The target is a bacterial thioredoxin-dependent peroxiredoxin.

Target sequence: MLNVGDVAPDFELLNDEGNPVKLSDYRGQQVVLFFYPKADTPGCTKQACGFRDNYPIIEAAGATIFGLSPDKPKDLAKWRTKMGFPYHLLADPDHVVADAYDVWGEKSFMGKQYMGIIRSHFVVGPDGRIADIQYNVKPEDSVSRALDFINRD

Starting minibinder sequence: GKSRKELIAEGKTPRFAYYQDTLDYLEDRIKEEAAAGNYKEAERFAKQYEKLAKEGEKAVALFSVLEAQ

A model of the two together, with the target as the first chain:
């Protein structure tokens, strides 16, 4: 389990356009990482649209934002285009990064256990250390809490 | 290595994630609309919830049959 102050696990993932994104390339700025279960579902769309609708605030804070899920790059591209997200989505199809962030976990649907993403967000500070963690967070709460955090004095 | 059960479950994760996220969303919408006094809208979401829940139950039942193989 990660804690505030820990070095954020580095990663390199393909984004929705098939281009690599490496977390450690973003030293010097705040990075919001939000993890969501499944592209193009209503709860995930509410979260991602909330970040989209507030994107000028994120830019004004000098922050970068990425959404992460097990979806493949082509499915992320379709969703990004459909919803008009101004930020990129990262594909973690083998849940390697989700495991590193301890957000790949056991879930239950109608009495059936399955593994999936526990909705969460992390703010990684300019020094590459975790500055904020919101584990098992509702879509709208993720948006409001992340925005409040990156704009704190 | 992962068991056959685990590999089958991972292959079904996107479908269960879809059902779970959508039903969770609908449940929240029902509660929010009812709390706001918008009972017609709450009922509309409740009907959507019921329909999708039946689809999800069928998906779980099928998966359980396949798992028993």
């Amino acid at each position: 389990m990660l804690n505030v102050g820990d070095v954020a696990p580095d990663f390199e993932l393909l984004n929705d356009e098939g281009n690599p994104v490496k977390l450690s390339d973003y030293r010097g700025q705040q990075v919001v990482l939000f993890f969501y279960p499944k592209a193009d579902t209503p709860g995930c769309t509410k979260q991602a649209c909330g970040f989209r609708d507030n994107y000028p605030i994120i830019e004004a804070a000098g922050a970068t934002i990425f959404g992460l899920s097990p979806d493949k790059p082509k499915d992320l591209a379709k969703w990004r285009t459909k919803m008009g997200f101004p930020y990129h989505l990262l594909a973690d199809p083998d849940h390697v990064v989700a495991d590193a962030y301890d957000v790949w976990g056991e879930k239950s649907f109608m009495g059936k256990q399955y593994m999936g993403i526990i909705r969460s967000h992390f703010v990684v500070g300019p020094d590459g250390r975790i500055a904020d963690i919101q584990y098992n967070v509702k879509p709208e709460d993720s948006v409001s809490r992340a925005l409040d955090f990156i704009n704190r004095d | 290595g992962k068991s056959r059960k685990e590999l089958i479950a991972e292959g079904k994760t996107p479908r269960f994630a879809y059902y779970q996220d959508t039903l969770d969303y609908l449940e929240d919408r029902i509660k929010e609309e009812a709390a706001a006094g918008n009972y017609k809208e709450a009922e509309r979401f409740a009907k959507q919830y019921e329909k999708l829940a039946k689809e999800g139950e069928k998906a779980v039942a099928l998966f359980s049959v396949l798992e028993a193989q």

All structures and binding effects described here are computed, not measured.

## Step 1: positions 21 and 60

With D21→N + V60→I, predicted binding is greatly diminished relative to the starting design, the first reference. Binder D21 forms a salt bridge with target R119 and hydrogen bonds with T41 and the backbone of G43 and C44. Asparagine keeps the shape but loses the charge, a plausible cause, although isoleucine also adds bulk beside target F109 and K112. The variant cannot be placed reliably.

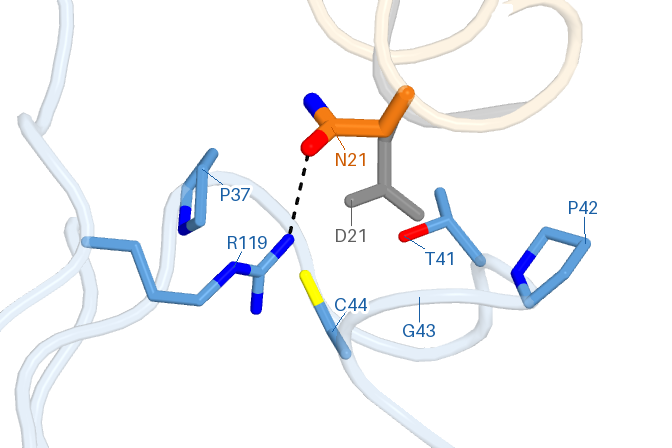
D21→N near target T41, G43, C44 and R119, with the old side chain gray, the new one orange and target residues blue. Dashes in these pictures mark polar contacts in a single prediction; only those that persist from model to model count as bonds in the text.

## Step 2: positions 13, 22 and 60

If the binder undergoes T13→Y + T22→F + V60→F, its complex is expected to form far less readily. The original side chains rest against target Y114, P42 and the F109/K112 pair, respectively. Three aromatic rings may overfill these sites, but no dependable arrangement emerges to show it.

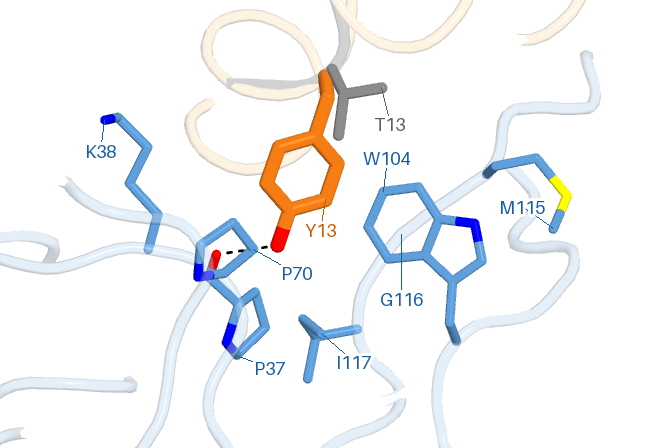
T13→Y near target K38, W104 and M115.

## Step 3: positions 28, 56 and 60

For D28→Y + G56→L + V60→Y, the computed verdict is strongly detrimental. Tyrosine cannot maintain the salt bridge from binder D28 to target K138, and the other substitutions add volume near target F109. Lost charge or crowding could be responsible; the variant's position is uncertain.

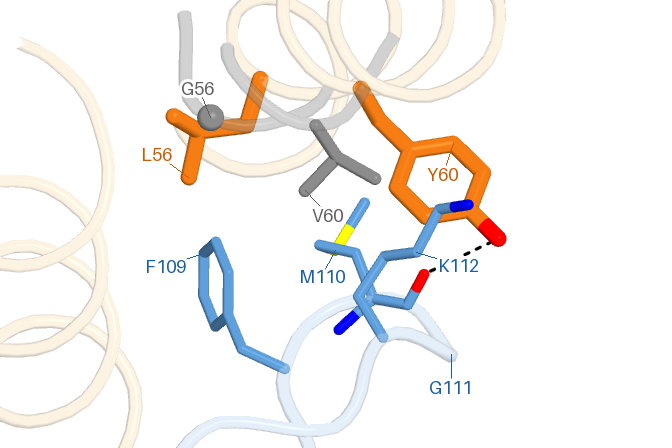
V60→Y and G56→L beside target F109, M110 and K112.

## Step 4: positions 16 and 23

The F16→Y + L23→K variant has much weaker predicted binding than the reference. Binder F16 and L23 both touch target F109, and F16 also reaches K112 and Y114. A hydroxyl and a charge may be costly to bury here, though the new contacts are unresolved.

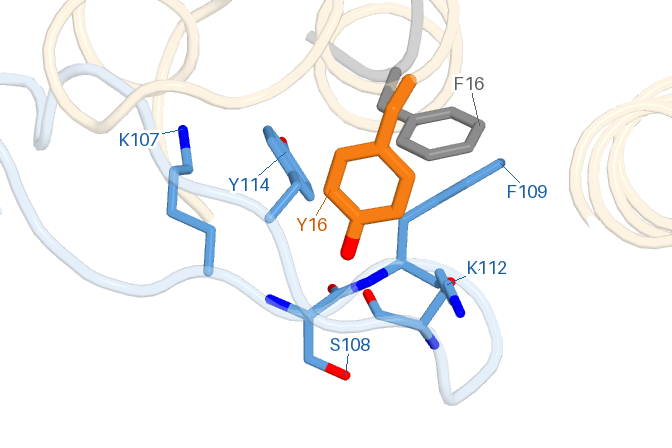
F16→Y, overlaid on the reference pose, near target F109, K112 and Y114.

## Step 5: positions 10, 21 and 53

The binder with E10→R + D21→Q + A53→P is a far weaker predicted hit, without a trustworthy placement. Binder E10 and A53 only graze target H95 and M110. Glutamine removes the charge facing target R119, while proline may disrupt the binder's second helix.

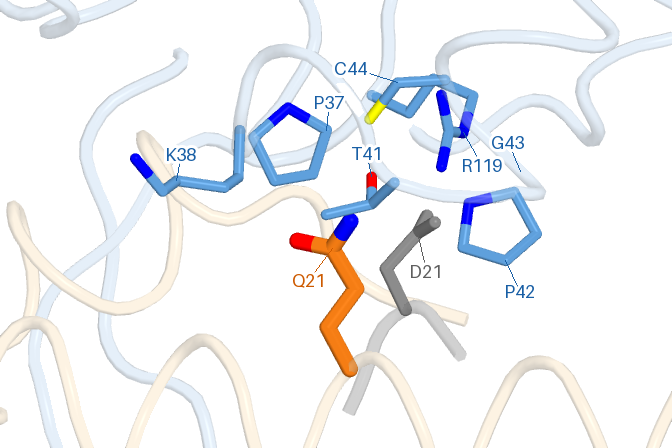
D21→Q, overlaid on the reference pose, near target T41, C44 and R119.

## Step 6: positions 18 and 20

Carrying Y18→A + Q20→D, the binder is severely impaired in modelled binding. Alanine removes the ring that lies against target T41. Binder Q20 hydrogen-bonds to target Y114 and the S108 backbone, whereas aspartate is shorter and lacks a side-chain donor. Either change could explain why no clear complex appears.

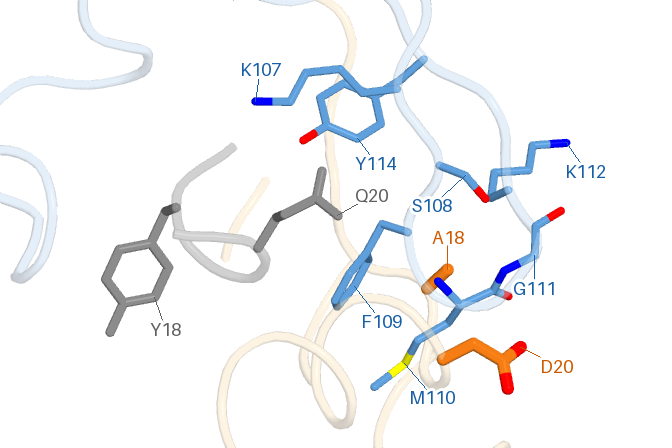
Q20→D and Y18→A, overlaid on the reference pose, with target S108, F109 and Y114.

## Step 7: positions 14 and 18

With P14→V + Y18→H, predicted binding falls sharply. Binder P14 touches target K38, and Y18 covers T41. The smaller histidine ring may cover it less well, but with the geometry uncertain, valine is equally suspect.

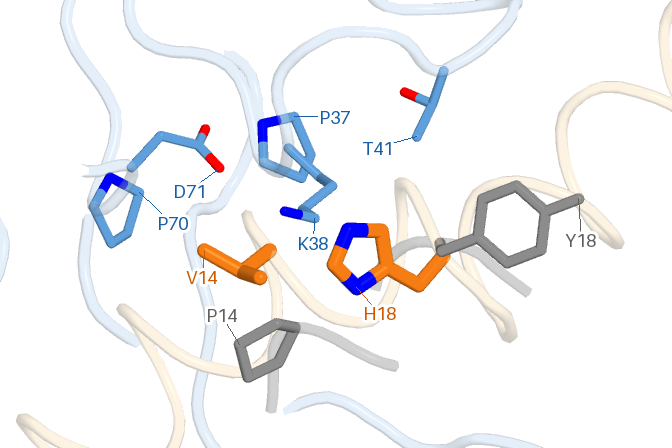
Y18→H and P14→V, overlaid on the reference pose, near target K38 and T41.

## Step 8: positions 18, 23 and 32

After Y18→P + L23→K + E32→N, the complex is expected to form much less readily. Asparagine removes a like-charge pairing with target E140. Any benefit is probably outweighed by proline within the binder's first helix or by lysine beside target F109. No convincing binding mode remains.

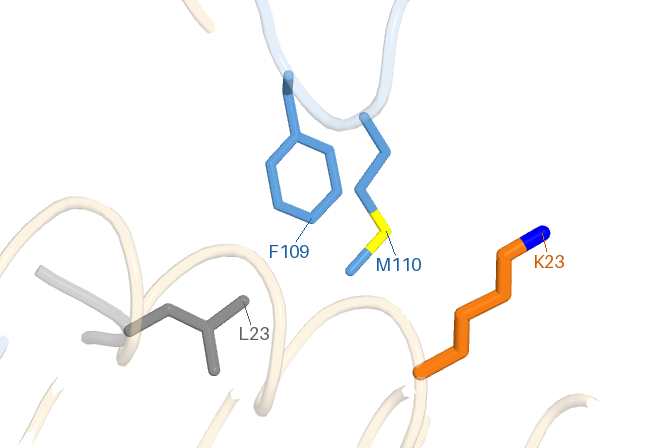
L23→K, overlaid on the reference pose, beside target F109 and M110.

## Step 9: positions 21, 22 and 56

The prediction for D21→T + T22→W + G56→V is highly detrimental. Threonine cannot form the salt bridge with target R119, tryptophan adds bulk at P42, and β-branched valine may crowd F109 and M110. The placement is too doubtful to separate these effects.

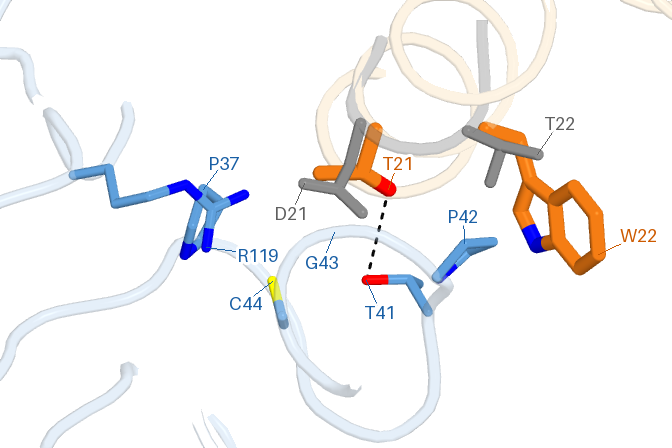
D21→T and T22→W near target T41, P42 and R119.

## Step 10: positions 20, 21 and 56

The Q20→H + D21→E + G56→A variant has far stronger predicted binding and becomes the reference. Binder H20 gives up the hydrogen bond to target S108, keeps one to Y114, and adds contact with K107 and F109. The longer E21 loses aspartate's hydrogen bonds but touches target P37 and T41 and pairs with both K107 and R119. Binder A56 meets target F109 and M110, which glycine hardly reached; alanine also favors helices.

Elsewhere, binder K12 gains a hydrogen bond to the target's Q113 backbone and V60 reaches M110, while binder T13, Y25 and F63 lose some contact. Retained charge and closer packing plausibly contribute, but no single substitution can take the credit.

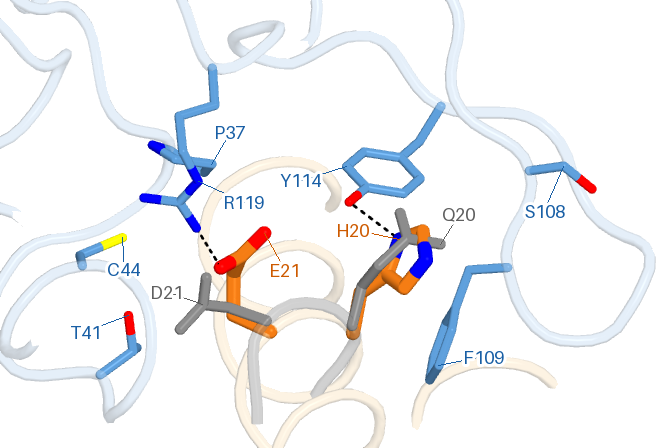
D21→E and Q20→H among target P37, T41, F109, Y114 and R119.

## Step 11: positions 12, 19 and 21

The binder with K12→P + Y19→F + E21→A is a much weaker predicted hit than the new reference. F19 still meets target F109, but P12 loses the contacts with Q113 and Y114, and A21 forfeits both salt bridges and only brushes T41. These losses probably outweigh the contacts that binder F16 and E67 regain with target K112.

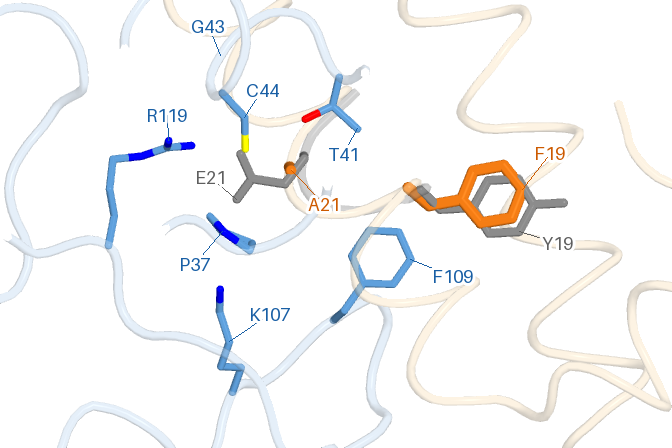
E21→A and Y19→F near target T41, K107, F109 and R119.

## Step 12: positions 22 and 56

Carrying T22→V + A56→L, the binder is greatly impaired in predicted binding and has no well-defined placement. Valine resembles threonine in size but offers no hydroxyl near target P42. Leucine may be too large against target F109 and M110, consistent with steps 3 and 9, although it is never tested alone.

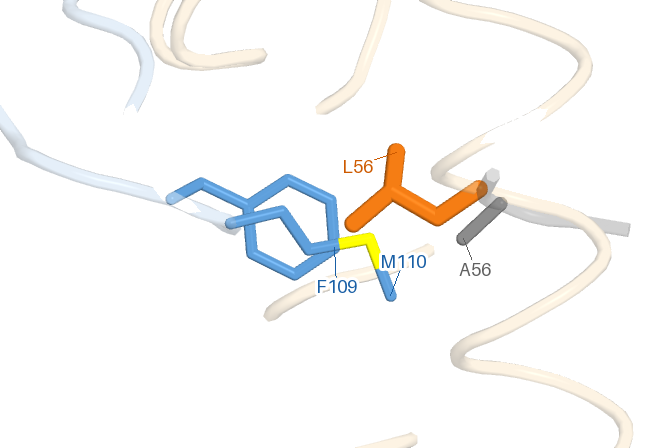
A56→L, overlaid on the reference pose, beside target F109 and M110.

## Step 13: positions 53 and 64

With A53→F + S64→D, predicted binding is roughly preserved, and the reference stays. Both sites gain real contacts: F53 with target M110, and D64 through a salt bridge with K112. However, binder H20 and E21 lose target K107, V60 loses F109, and E10 approaches the like-charged target D94. Gains and losses may cancel.

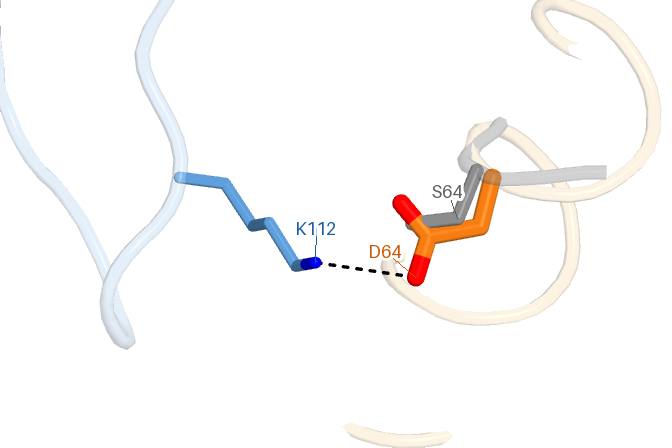
S64→D beside target K112.

## Step 14: positions 19 and 57

If the binder undergoes Y19→I + E57→G, its complex is expected to form far less readily. Isoleucine replaces a ring lying against target F109, while glycine removes the side chain touching M110 and may loosen the binder's helix. The uncertain structure leaves both explanations open.

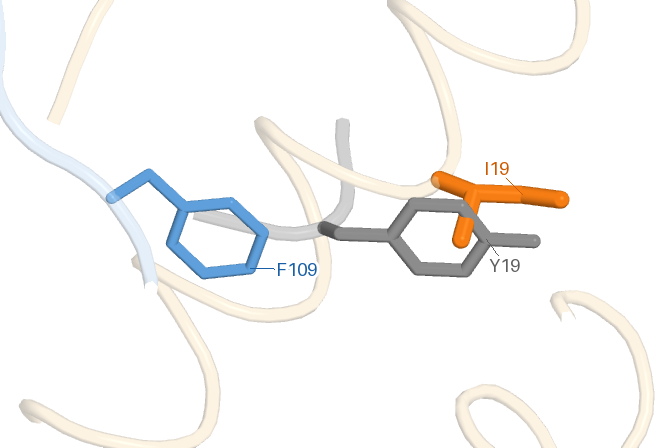
Y19→I, overlaid on the reference pose, beside target F109.

## Step 15: positions 14 and 59

For P14→S + A59→V, the computed verdict is beneficial, and this variant becomes the reference. Binder S14 hydrogen-bonds to target K38, which proline only grazed in the preceding reference. Position 59 has no stable target contact before or after, though an indirect effect is possible. Binder K2 also gains a salt bridge with target D94.

Meanwhile, binder H20 loses its packing against target K107 and Y114, and E21 again loses K107. This suggests that the K107 salt bridge is dispensable.

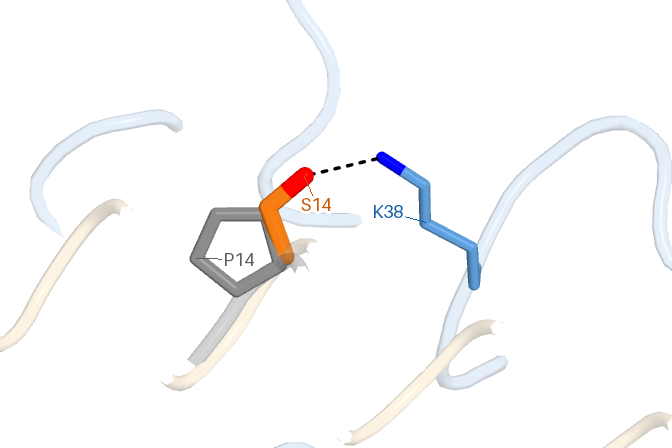
P14→S beside target K38.

## Step 16: positions 13, 19 and 21

The T13→W + Y19→V + E21→M variant has far weaker predicted binding. Binder T13 now touches target W104 and hydrogen-bonds to the M115 backbone, a fit that tryptophan could spoil. Valine removes the ring beside target F109, and methionine offers R119 no charge. No credible complex is available to apportion the loss.

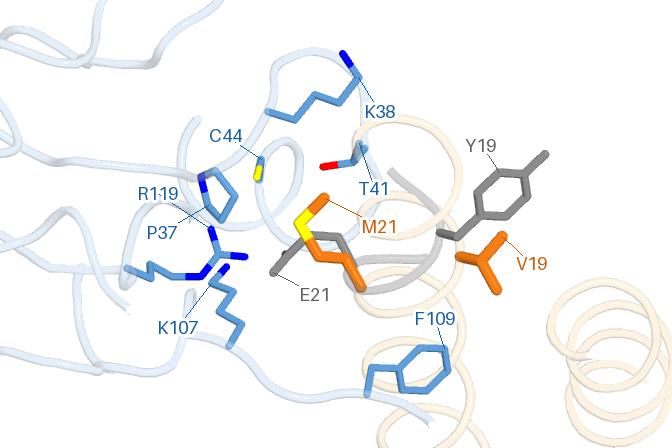
E21→M and Y19→V near target P37, C44, F109 and R119.

## Step 17: positions 16 and 25

The binder with F16→L + Y25→E is a weaker predicted hit than the reference. L16 still touches target F109 and Y114, while E25 keeps P42 and adds a salt bridge with K46. Binder E10 pairs with target K72, and H20 recovers its packing against K107 and Y114. These contacts do not explain the decline; perhaps the two aromatic rings covered the surface better.

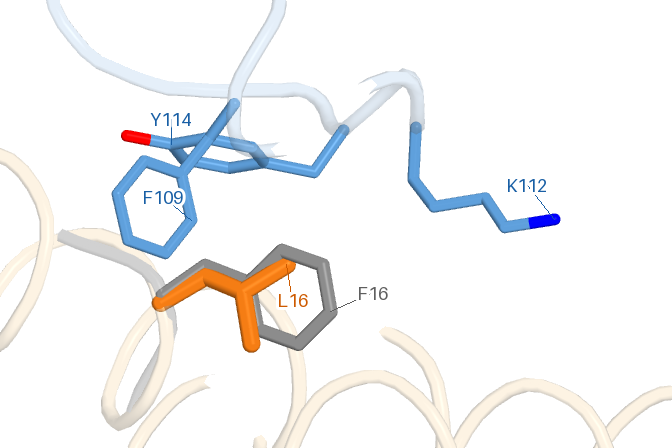
F16→L near target F109, K112 and Y114.

## What the predictions favor

The best design comes from step 15 and carries P14→S + Q20→H + D21→E + G56→A + A59→V. Its modelled interface is confident, and its predicted binding far exceeds that of the start.

Final sequence: GKSRKELIAEGKTSRFAYYHETLDYLEDRIKEEAAAGNYKEAERFAKQYEKLAKEAEKVVALFSVLEAQ

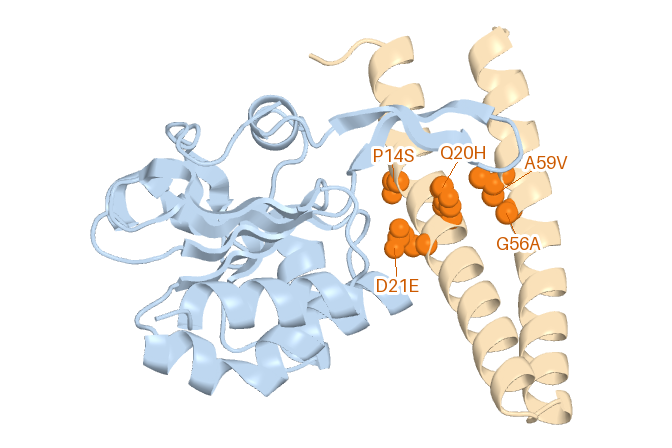
The final complex, with the target pale blue, the binder pale orange and side chains differing from the start as orange spheres.

The predictions favor an acid at binder position 21 facing target R119, with glutamate in the best design. Every neutral replacement fares poorly, although always alongside other substitutions.

Around target F109, M110 and Y114, they favor aromatic F16 and Y19, nonpolar L23, compact A56 and V60, and the side chain of E57, with H20 hydrogen-bonding to Y114. Binder Y18, T22 and Y25 cover target T41 and P42. Binder K12, T13 and S14 supply hydrogen bonds to target Q113, M115 and K38, and K2 pairs with D94.

The patterns to avoid, all inferred from combined substitutions, are extra bulk at binder positions 13, 22, 56 and 60, lysine at 23, loss of the aromatic rings, and new prolines within the helices. Additional peripheral salt bridges do not by themselves ensure better predicted binding.